Ranking minibinder variants against a MarR family regulator

The target, a DNA-binding MarR family transcriptional regulator from Seleniivibrio: MFLLKELPDKKMIKLTSADDKSVDASAVIALLGILKASGDVLVEVEKFFAKNNLSQSRYIALSVLISRPDGLFPYELADHMGISRATVSSVIKGLESSGYIITVKSGDDKRMKKISSTPEGKKIHESLLSDYYAILTGLFGVHDKKDIKTVNAVMKGISEQVLNFKNKGQI

The starting design, a minibinder of 78 residues: SEKEEYKEYYRKQFPDRAREVISDFGVTDEDEIQSYLAFILSPDPDAELPLDFGSGLATILRNMKASYNFIMGLIDRL

Structure prediction before any mutation:
């Protein structure tokens, strides 16, 4: 993800890749463009959530917890979100300090405590969902369905190439 | 030289961009702003950020640091 005001231009890419015929400068710029756009979207999304002492990660965690009224152990939340133990601990701390979740006693293990959403957490989650979707819709902009289909196909192809490179040991 | 021109451009760009983003999160204390700028511009990959790790601002600042190191590494190849 790129959080640059300006991407490297084609001139910079060509200068730093001189004599490497395997480099397609147009493809490099296109992928860097995707990473920059992703970063620009992330900034706006995080600004939106920050108004309510949230982040994208905290909002997702809250969504998962709301769907599980009996609560989850922290490791279960981390697994559902695909994030590290350290990251989920910080997400939980932020949600607790805002009053959006609480720790509840597990009946079977005194050393393990579940976390669950509060009424305040459910209220803030519900109140933000439409605005969040409106922001994403607005940031995507006005495009016909053919353009959206093409974008989805390109992004899916990129994800498949990442897996291919991992399987070949290239990354 | 082009290398020196790119270095000067991006060295100016990052503090300006970082201040815009930090301000958008409502941070107005100059000492706090300077601590975040120092984090972003630090070459130390293990530099610590005095923020809640899971906050949106912390996520943004870590990504700004990574972006800065990437572009400066690219320029060093010129």

The site spans the target's N-terminal loop, the helix after it, and helical surfaces around Val43 and Ser90. The binder's first and third helices share the N-terminal region, including the target's Leu3, Leu4 and Met12, while a binder loop reaches Ser90. All structures and binding effects described here are computed predictions, not measurements. Each variant carries mutations in the binder and is compared with the working design, the best so far.

What happens with Tyr6 to Val, Tyr10 to Trp and Gly56 to Tyr? The variant scores below the starting design and is set aside. Originally, Tyr6 hydrogen-bonds to the target's Asp9 and rests on Met12, Tyr10 bonds to the target backbone at Glu6 and Leu7, and Gly56 grazes the target's Glu46 and Ser55. The new complex cannot be modelled reliably, so lost hydroxyl groups and crowding at position 56 are only possible causes.

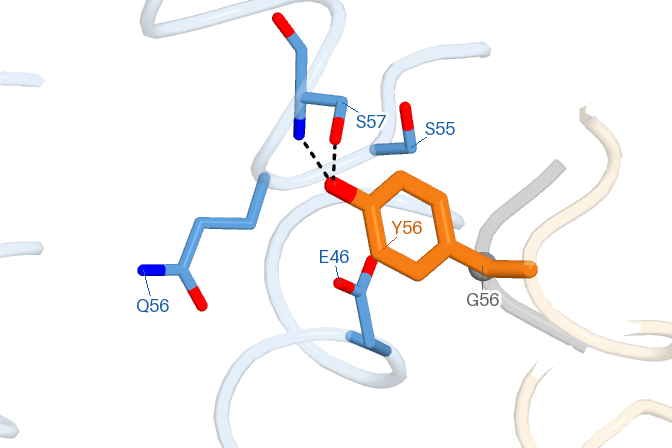
Gly56 to Tyr, with the old residue in gray, the new one in orange and the target's Glu46, Ser55, Gln56 and Ser57 in blue. Throughout, dashed lines are the polar contacts of just the one model drawn; the description keeps to bonds found in a majority of the models.

How do Phe14 to Trp, Phe25 to Tyr and Phe70 to Tyr fare? The combination is computed to be strongly unfavorable. The three phenylalanines lie against the target's Leu4, its Glu46, Lys47 and Ala50, and its Phe2, respectively. Larger or more polar rings may fit these surfaces poorly, but there is no dependable model to show which matters.

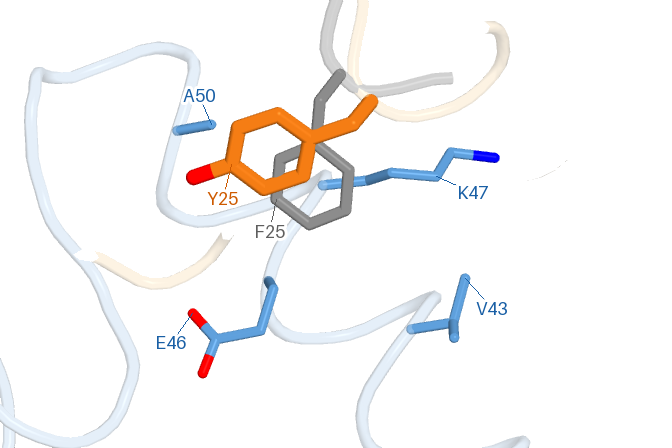
Phe25 to Tyr beside the target's Val43, Glu46, Lys47 and Ala50.

What does Gly56 to Lys do alone? It scores far below the working design, and the binder's placement becomes uncertain. Lysine might seem a good partner for the target's Glu46, but glycine already skims the surface without a side chain. Lack of room is a plausible explanation that also fits the earlier tyrosine variant.

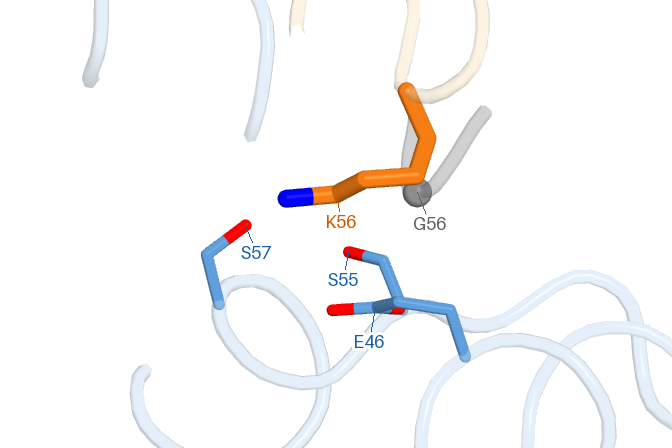
Gly56 to Lys near the target's Glu46, Ser55 and Ser57.

What about Tyr9 to His? It is computed to be about neutral, so tyrosine stays. Histidine replaces packing against the target's Glu6 with a hydrogen bond to the same residue, apparently an even exchange.

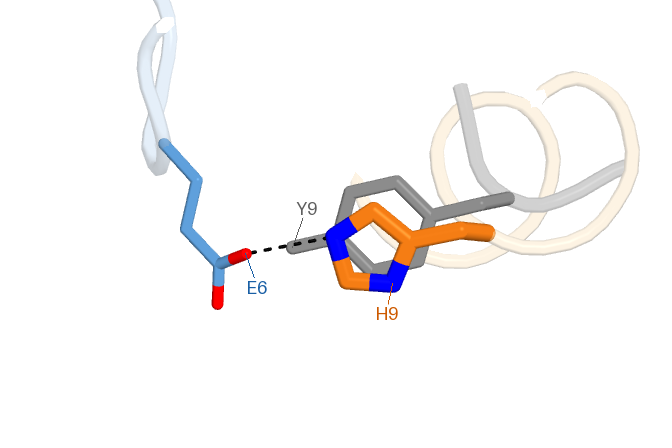
Tyr9 to His next to the target's Glu6.

How does pairing Pro15 to Asn with Ile71 to Leu turn out? The variant scores roughly level and is not kept. Position 15 has no lasting contact with the target either way. Leu71 retains the target's Leu4 but lets go of Pro8 and Met12. The binder's Tyr10 picks up Met12, perhaps compensating, though it loses its bond to the target's Glu6 backbone.

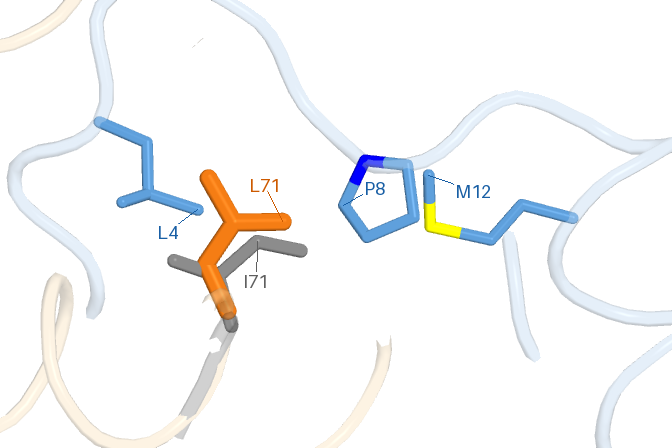
Ile71 to Leu with the target's Leu4, Pro8 and Met12.

What is the effect of Phe25 to Trp? It is computed to be unfavorable. Phenylalanine sits against the target's Glu46, Lys47 and Ala50, where the carbon portions of even charged side chains can support a ring. The bulkier indole may not fit there, although the variant yields no trustworthy structure to confirm this.

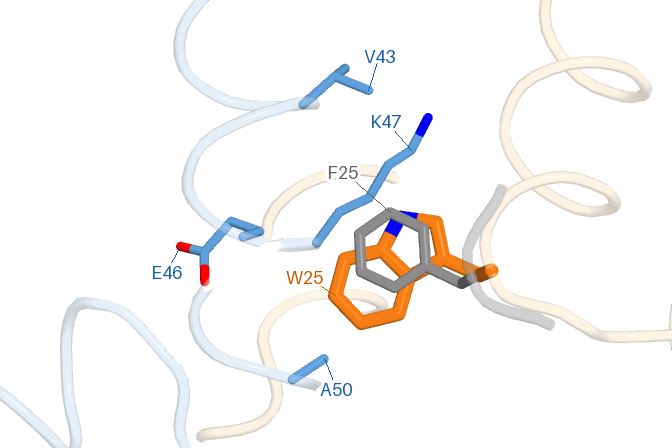
Phe25 to Trp beside the target's Val43, Glu46, Lys47 and Ala50.

Where do Gln13 to Tyr and Leu74 to Thr land? They score about even with the working design, which stays. Gln13 touches only the target's Lys5, whereas tyrosine also covers Leu3 and Leu4 and bonds to the Leu3 backbone. The binder's Ile60, Asn63 and Met64 also gain the target's Phe2. However, the smaller, polar Thr74 gives up the target's Pro8, Met12 and Thr16, and the binder's Tyr9, Tyr10 and Arg17 lose contacts along the N-terminal loop. Gains and losses may cancel.

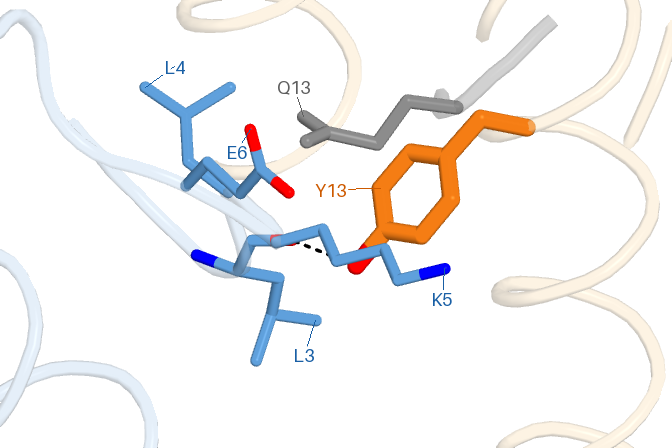
Gln13 to Tyr along the target's Leu3, Leu4, Lys5 and Glu6.

And Leu74 to Tyr? This mutation is computed to be essentially neutral and is left out. Tyrosine keeps the target's Met12 and Thr16 and adds a hydrogen bond to Thr16, which may offset losing Pro8.

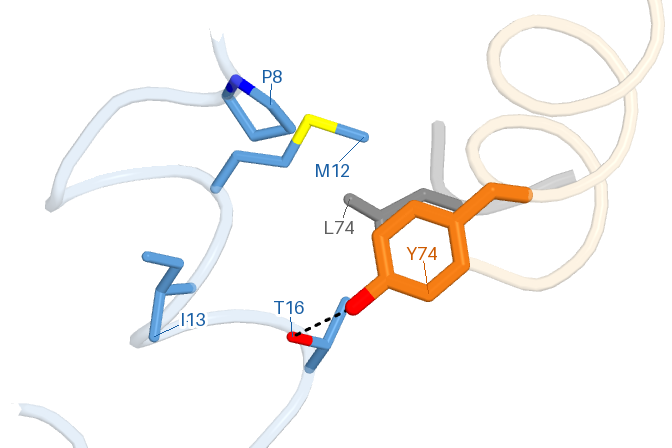
Leu74 to Tyr with the target's Pro8, Met12, Ile13 and Thr16.

What comes of Arg17 to Tyr? The variant scores above the working design and takes its place. Arginine leans on the target's Lys5 and forms a salt bridge with Asp40. Tyrosine gives up the bridge but lies across Leu3, Leu4 and Lys5, while the binder's Arg77 gains a bond to the target's Thr16 backbone. Covering the leucines is probably worth more than a charge pair that competes with water.

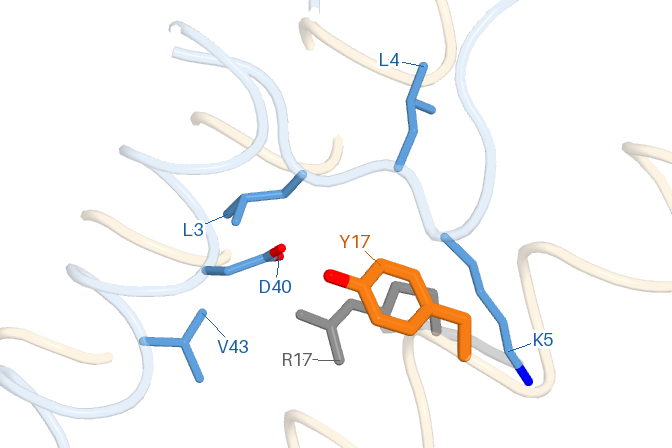
Arg17 to Tyr among the target's Leu3, Leu4, Lys5, Asp40 and Val43.

How do Phe25 to Lys and Thr59 to Tyr compare? They score far below the new working design, with no convincing arrangement of the complex. Lysine removes the ring from the target's Glu46, Lys47 and Ala50, and tyrosine adds bulk where threonine only brushes the target's Leu42. Either could be responsible.

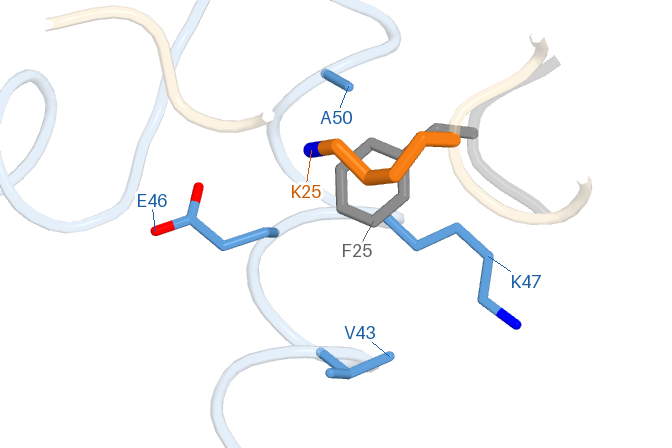
Phe25 to Lys beside the target's Val43, Glu46, Lys47 and Ala50.

What follows from Tyr9 to Gln with Tyr17 to Lys? The pair is computed to be unfavorable. In the working design, Tyr9 both touches and hydrogen-bonds to the target's Glu6, and glutamine keeps only the bond. Lys17 reaches the target's Leu4 and Lys5 but not Leu3, and the binder's Ile75 parts from the target's Met12. Slender, flexible chains may cover this loop less well than rings.

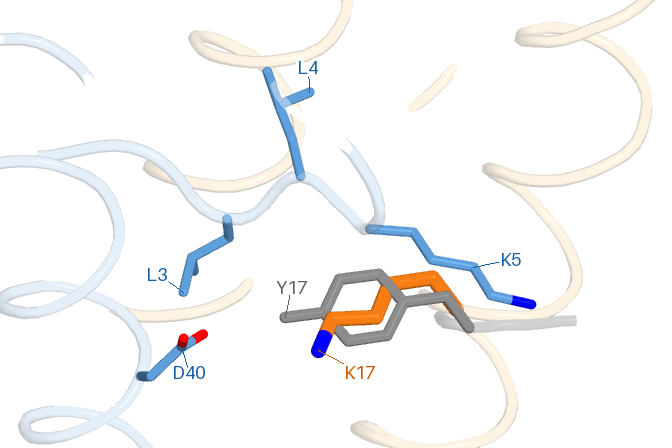
Tyr17 to Lys with the target's Leu3, Leu4, Lys5 and Asp40.

How does the design respond to Glu2 to Tyr and Ile71 to Tyr? It scores below the working design. Tyr2 still meets the target's Lys11 but cannot form glutamate's salt bridge. Tyr71 holds the target's Leu4 without Pro8 or Met12, and the binder's Arg77 loses its backbone bond. Because the Leu71 variant sheds the same packing at little cost, the missing charge or the ring's bulk may matter more.

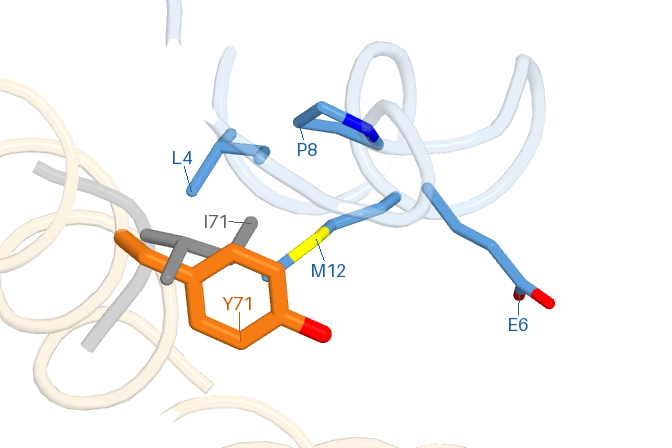
Ile71 to Tyr with the target's Leu4, Glu6, Pro8 and Met12.

What about Phe14 to Gln together with Val21 to Ile? The pair is computed to be favorable, and both mutations are carried forward. Gln14 trades packing against the target's Leu4 for a hydrogen bond to the Leu3 backbone, the kind of partner a loop often leaves available. Ile21 stays on the target's Val43 with a slightly larger side chain. The binder's Glu20 gains a salt bridge to the target's Lys5, while its Tyr9 loses the bond to Glu6 and its Ile60 leaves the target's Leu42. Neither mutation can be credited alone.

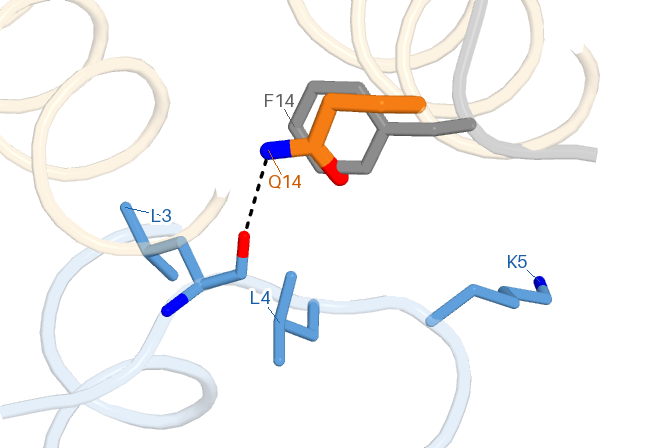
Phe14 to Gln along the target's Leu3, Leu4 and Lys5.

What does Ile60 to Leu do? It scores about the same, and isoleucine remains. Both isomers contact the target's Leu3, Val43 and Glu46. Leucine also reaches Leu42, without an evident benefit.

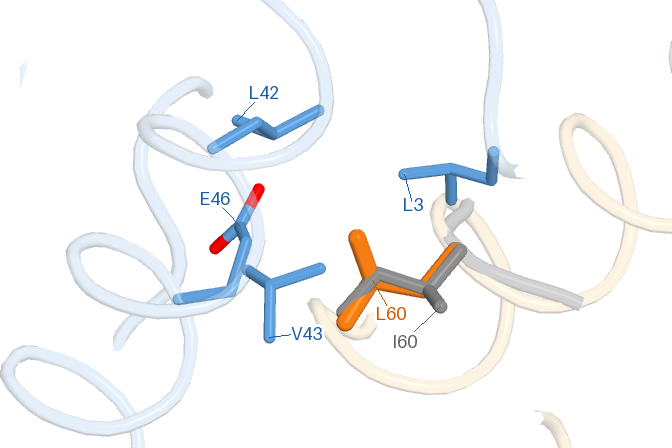
Ile60 to Leu among the target's Leu3, Leu42, Val43 and Glu46.

How do Tyr10 to His, Ile21 to Met and Asn63 to Met fare? The variant scores far below the working design. The shorter His10 rests on the target's Met12 instead of bonding to the backbone of Glu6 and Leu7. Met21 moves from the target's Val43 to Leu3 and Leu4, and Met63 adds the target's Leu42 to Met1 and Leu3. The binder's Tyr6 and Tyr17 gain contacts, but its Glu2 salt bridge and its Tyr9 and Gln13 packing disappear, suggesting that the first helix sits differently.

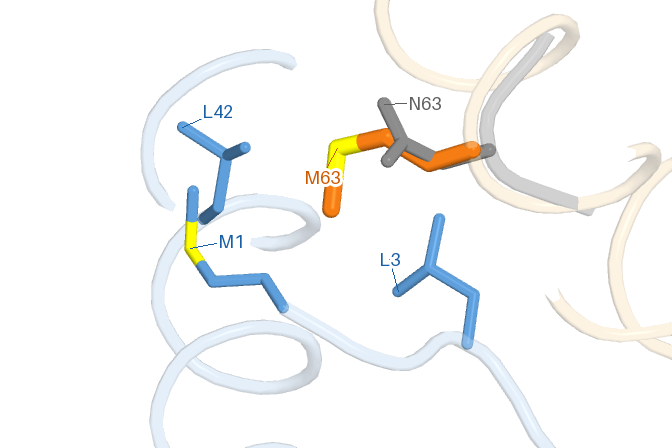
Asn63 to Met near the target's Met1, Leu3 and Leu42.

What happens with Gln14 to Trp and Tyr17 to Gln? The pair is computed to be highly unfavorable. Trp14 swaps the bond to the target's Leu3 backbone for contact with Leu4. Gln17 keeps the target's Leu4 and Lys5 and bonds to the Lys5 backbone, but also leaves Leu3. The binder's Tyr9 regains its hydrogen bond, while its Gln13 and Glu20 lose Lys5. Releasing Leu3 at both positions may be part of the cost.

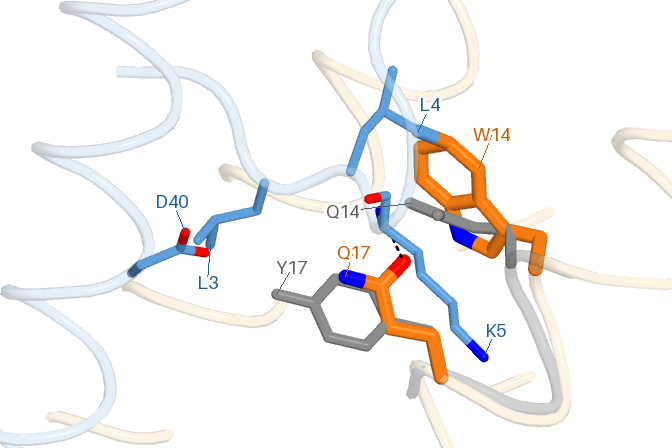
Tyr17 to Gln and Gln14 to Trp with the target's Leu3, Leu4, Lys5 and Asp40.

Where does Asn63 to Leu land? It scores close to the working design and is not adopted. Both residues touch the target's Met1 and Leu3. Extra hydrophobicity brings no clear gain, even with a new hydrogen bond from the binder's Tyr17 to the target's Asp40.

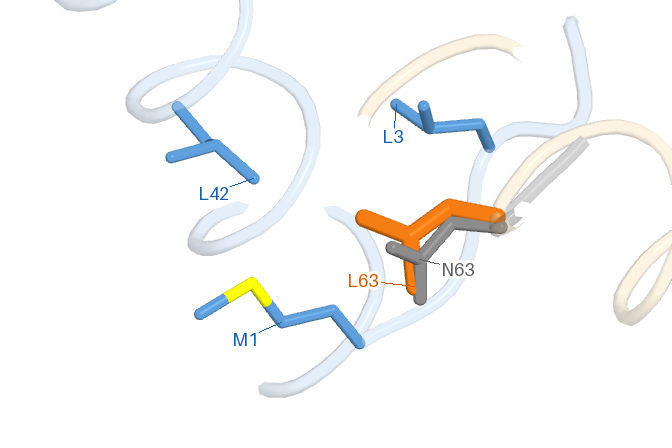
Asn63 to Leu near the target's Met1, Leu3 and Leu42.

What comes of Phe53 to Pro, Leu74 to Met and Leu78 to Ile? The variant scores above the working design, and all three are kept. Pro53 retains the target's Ser90 but loses Thr87. Met74 keeps the target's Pro8 and Thr16 and exchanges Met12 for Ile13, while Ile78 preserves contact with the target's Leu15 and Thr16. Proline might stiffen the binder's loop, but the contacts alone do not explain the result.

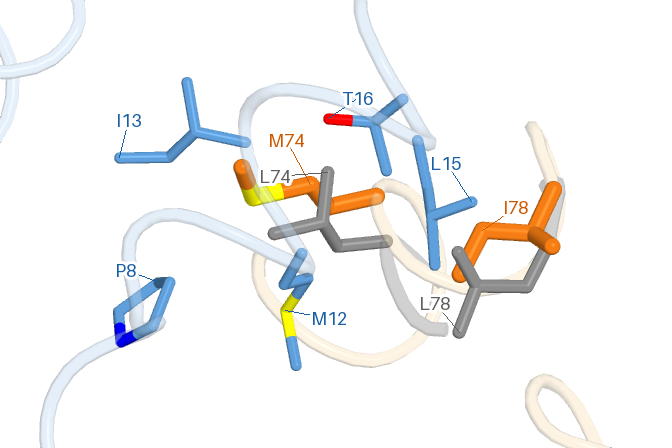
Leu74 to Met and Leu78 to Ile with the target's Pro8, Met12, Ile13, Leu15 and Thr16.

This variant is the best overall, scoring far above the start with a confidently predicted interface. It combines Phe14 to Gln, Arg17 to Tyr, Val21 to Ile, Phe53 to Pro, Leu74 to Met and Leu78 to Ile.

Its sequence: SEKEEYKEYYRKQQPDYAREIISDFGVTDEDEIQSYLAFILSPDPDAELPLDPGSGLATILRNMKASYNFIMGMIDRI

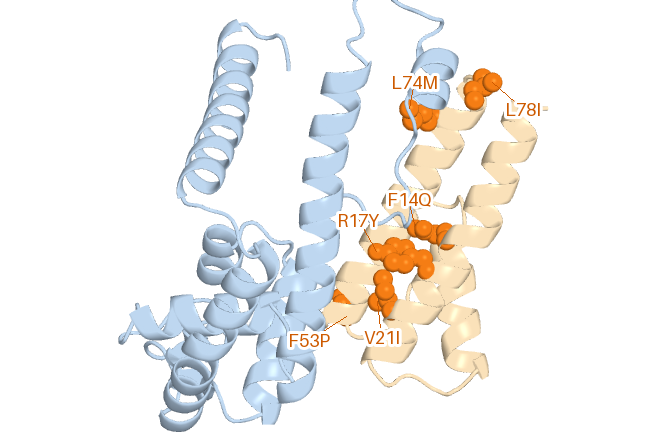
The final complex, with the target in pale blue, the binder in pale orange and side chains that differ from the start as orange spheres.

What, then, does this target want from a binder? The predictions favor covering its N-terminal leucines while hydrogen-bonding to the backbone around them. In the binder, Tyr17 provides cover and is the only gain shown by a single mutation. Ile60, Met64 and Ile71 add nonpolar packing, and Tyr10, Gln14 and Ser67 supply the bonds. The favored design also sets Ile21 and Phe25 against the target's helix from Val43 to Ala50, and nonpolar residues at 74, 75 and 78 against its Met12 to Thr16. The binder's acidic Glu2, Glu20, Asp24 and Asp52 pair with the target's Lys11, Lys5, Lys47 and Arg58, respectively.

The predictions allow some freedom at binder positions 9, 60, 63 and 74, where an added contact need not improve the design. They disfavor tryptophan at 25 and lysine at 56, and every variant that replaces Phe25 or Gly56 fares worse. With less certainty, since the mutations come in groups, they also argue against tryptophan at 14, flexible polar chains at 17, and giving up Tyr10 or the charge of Glu2.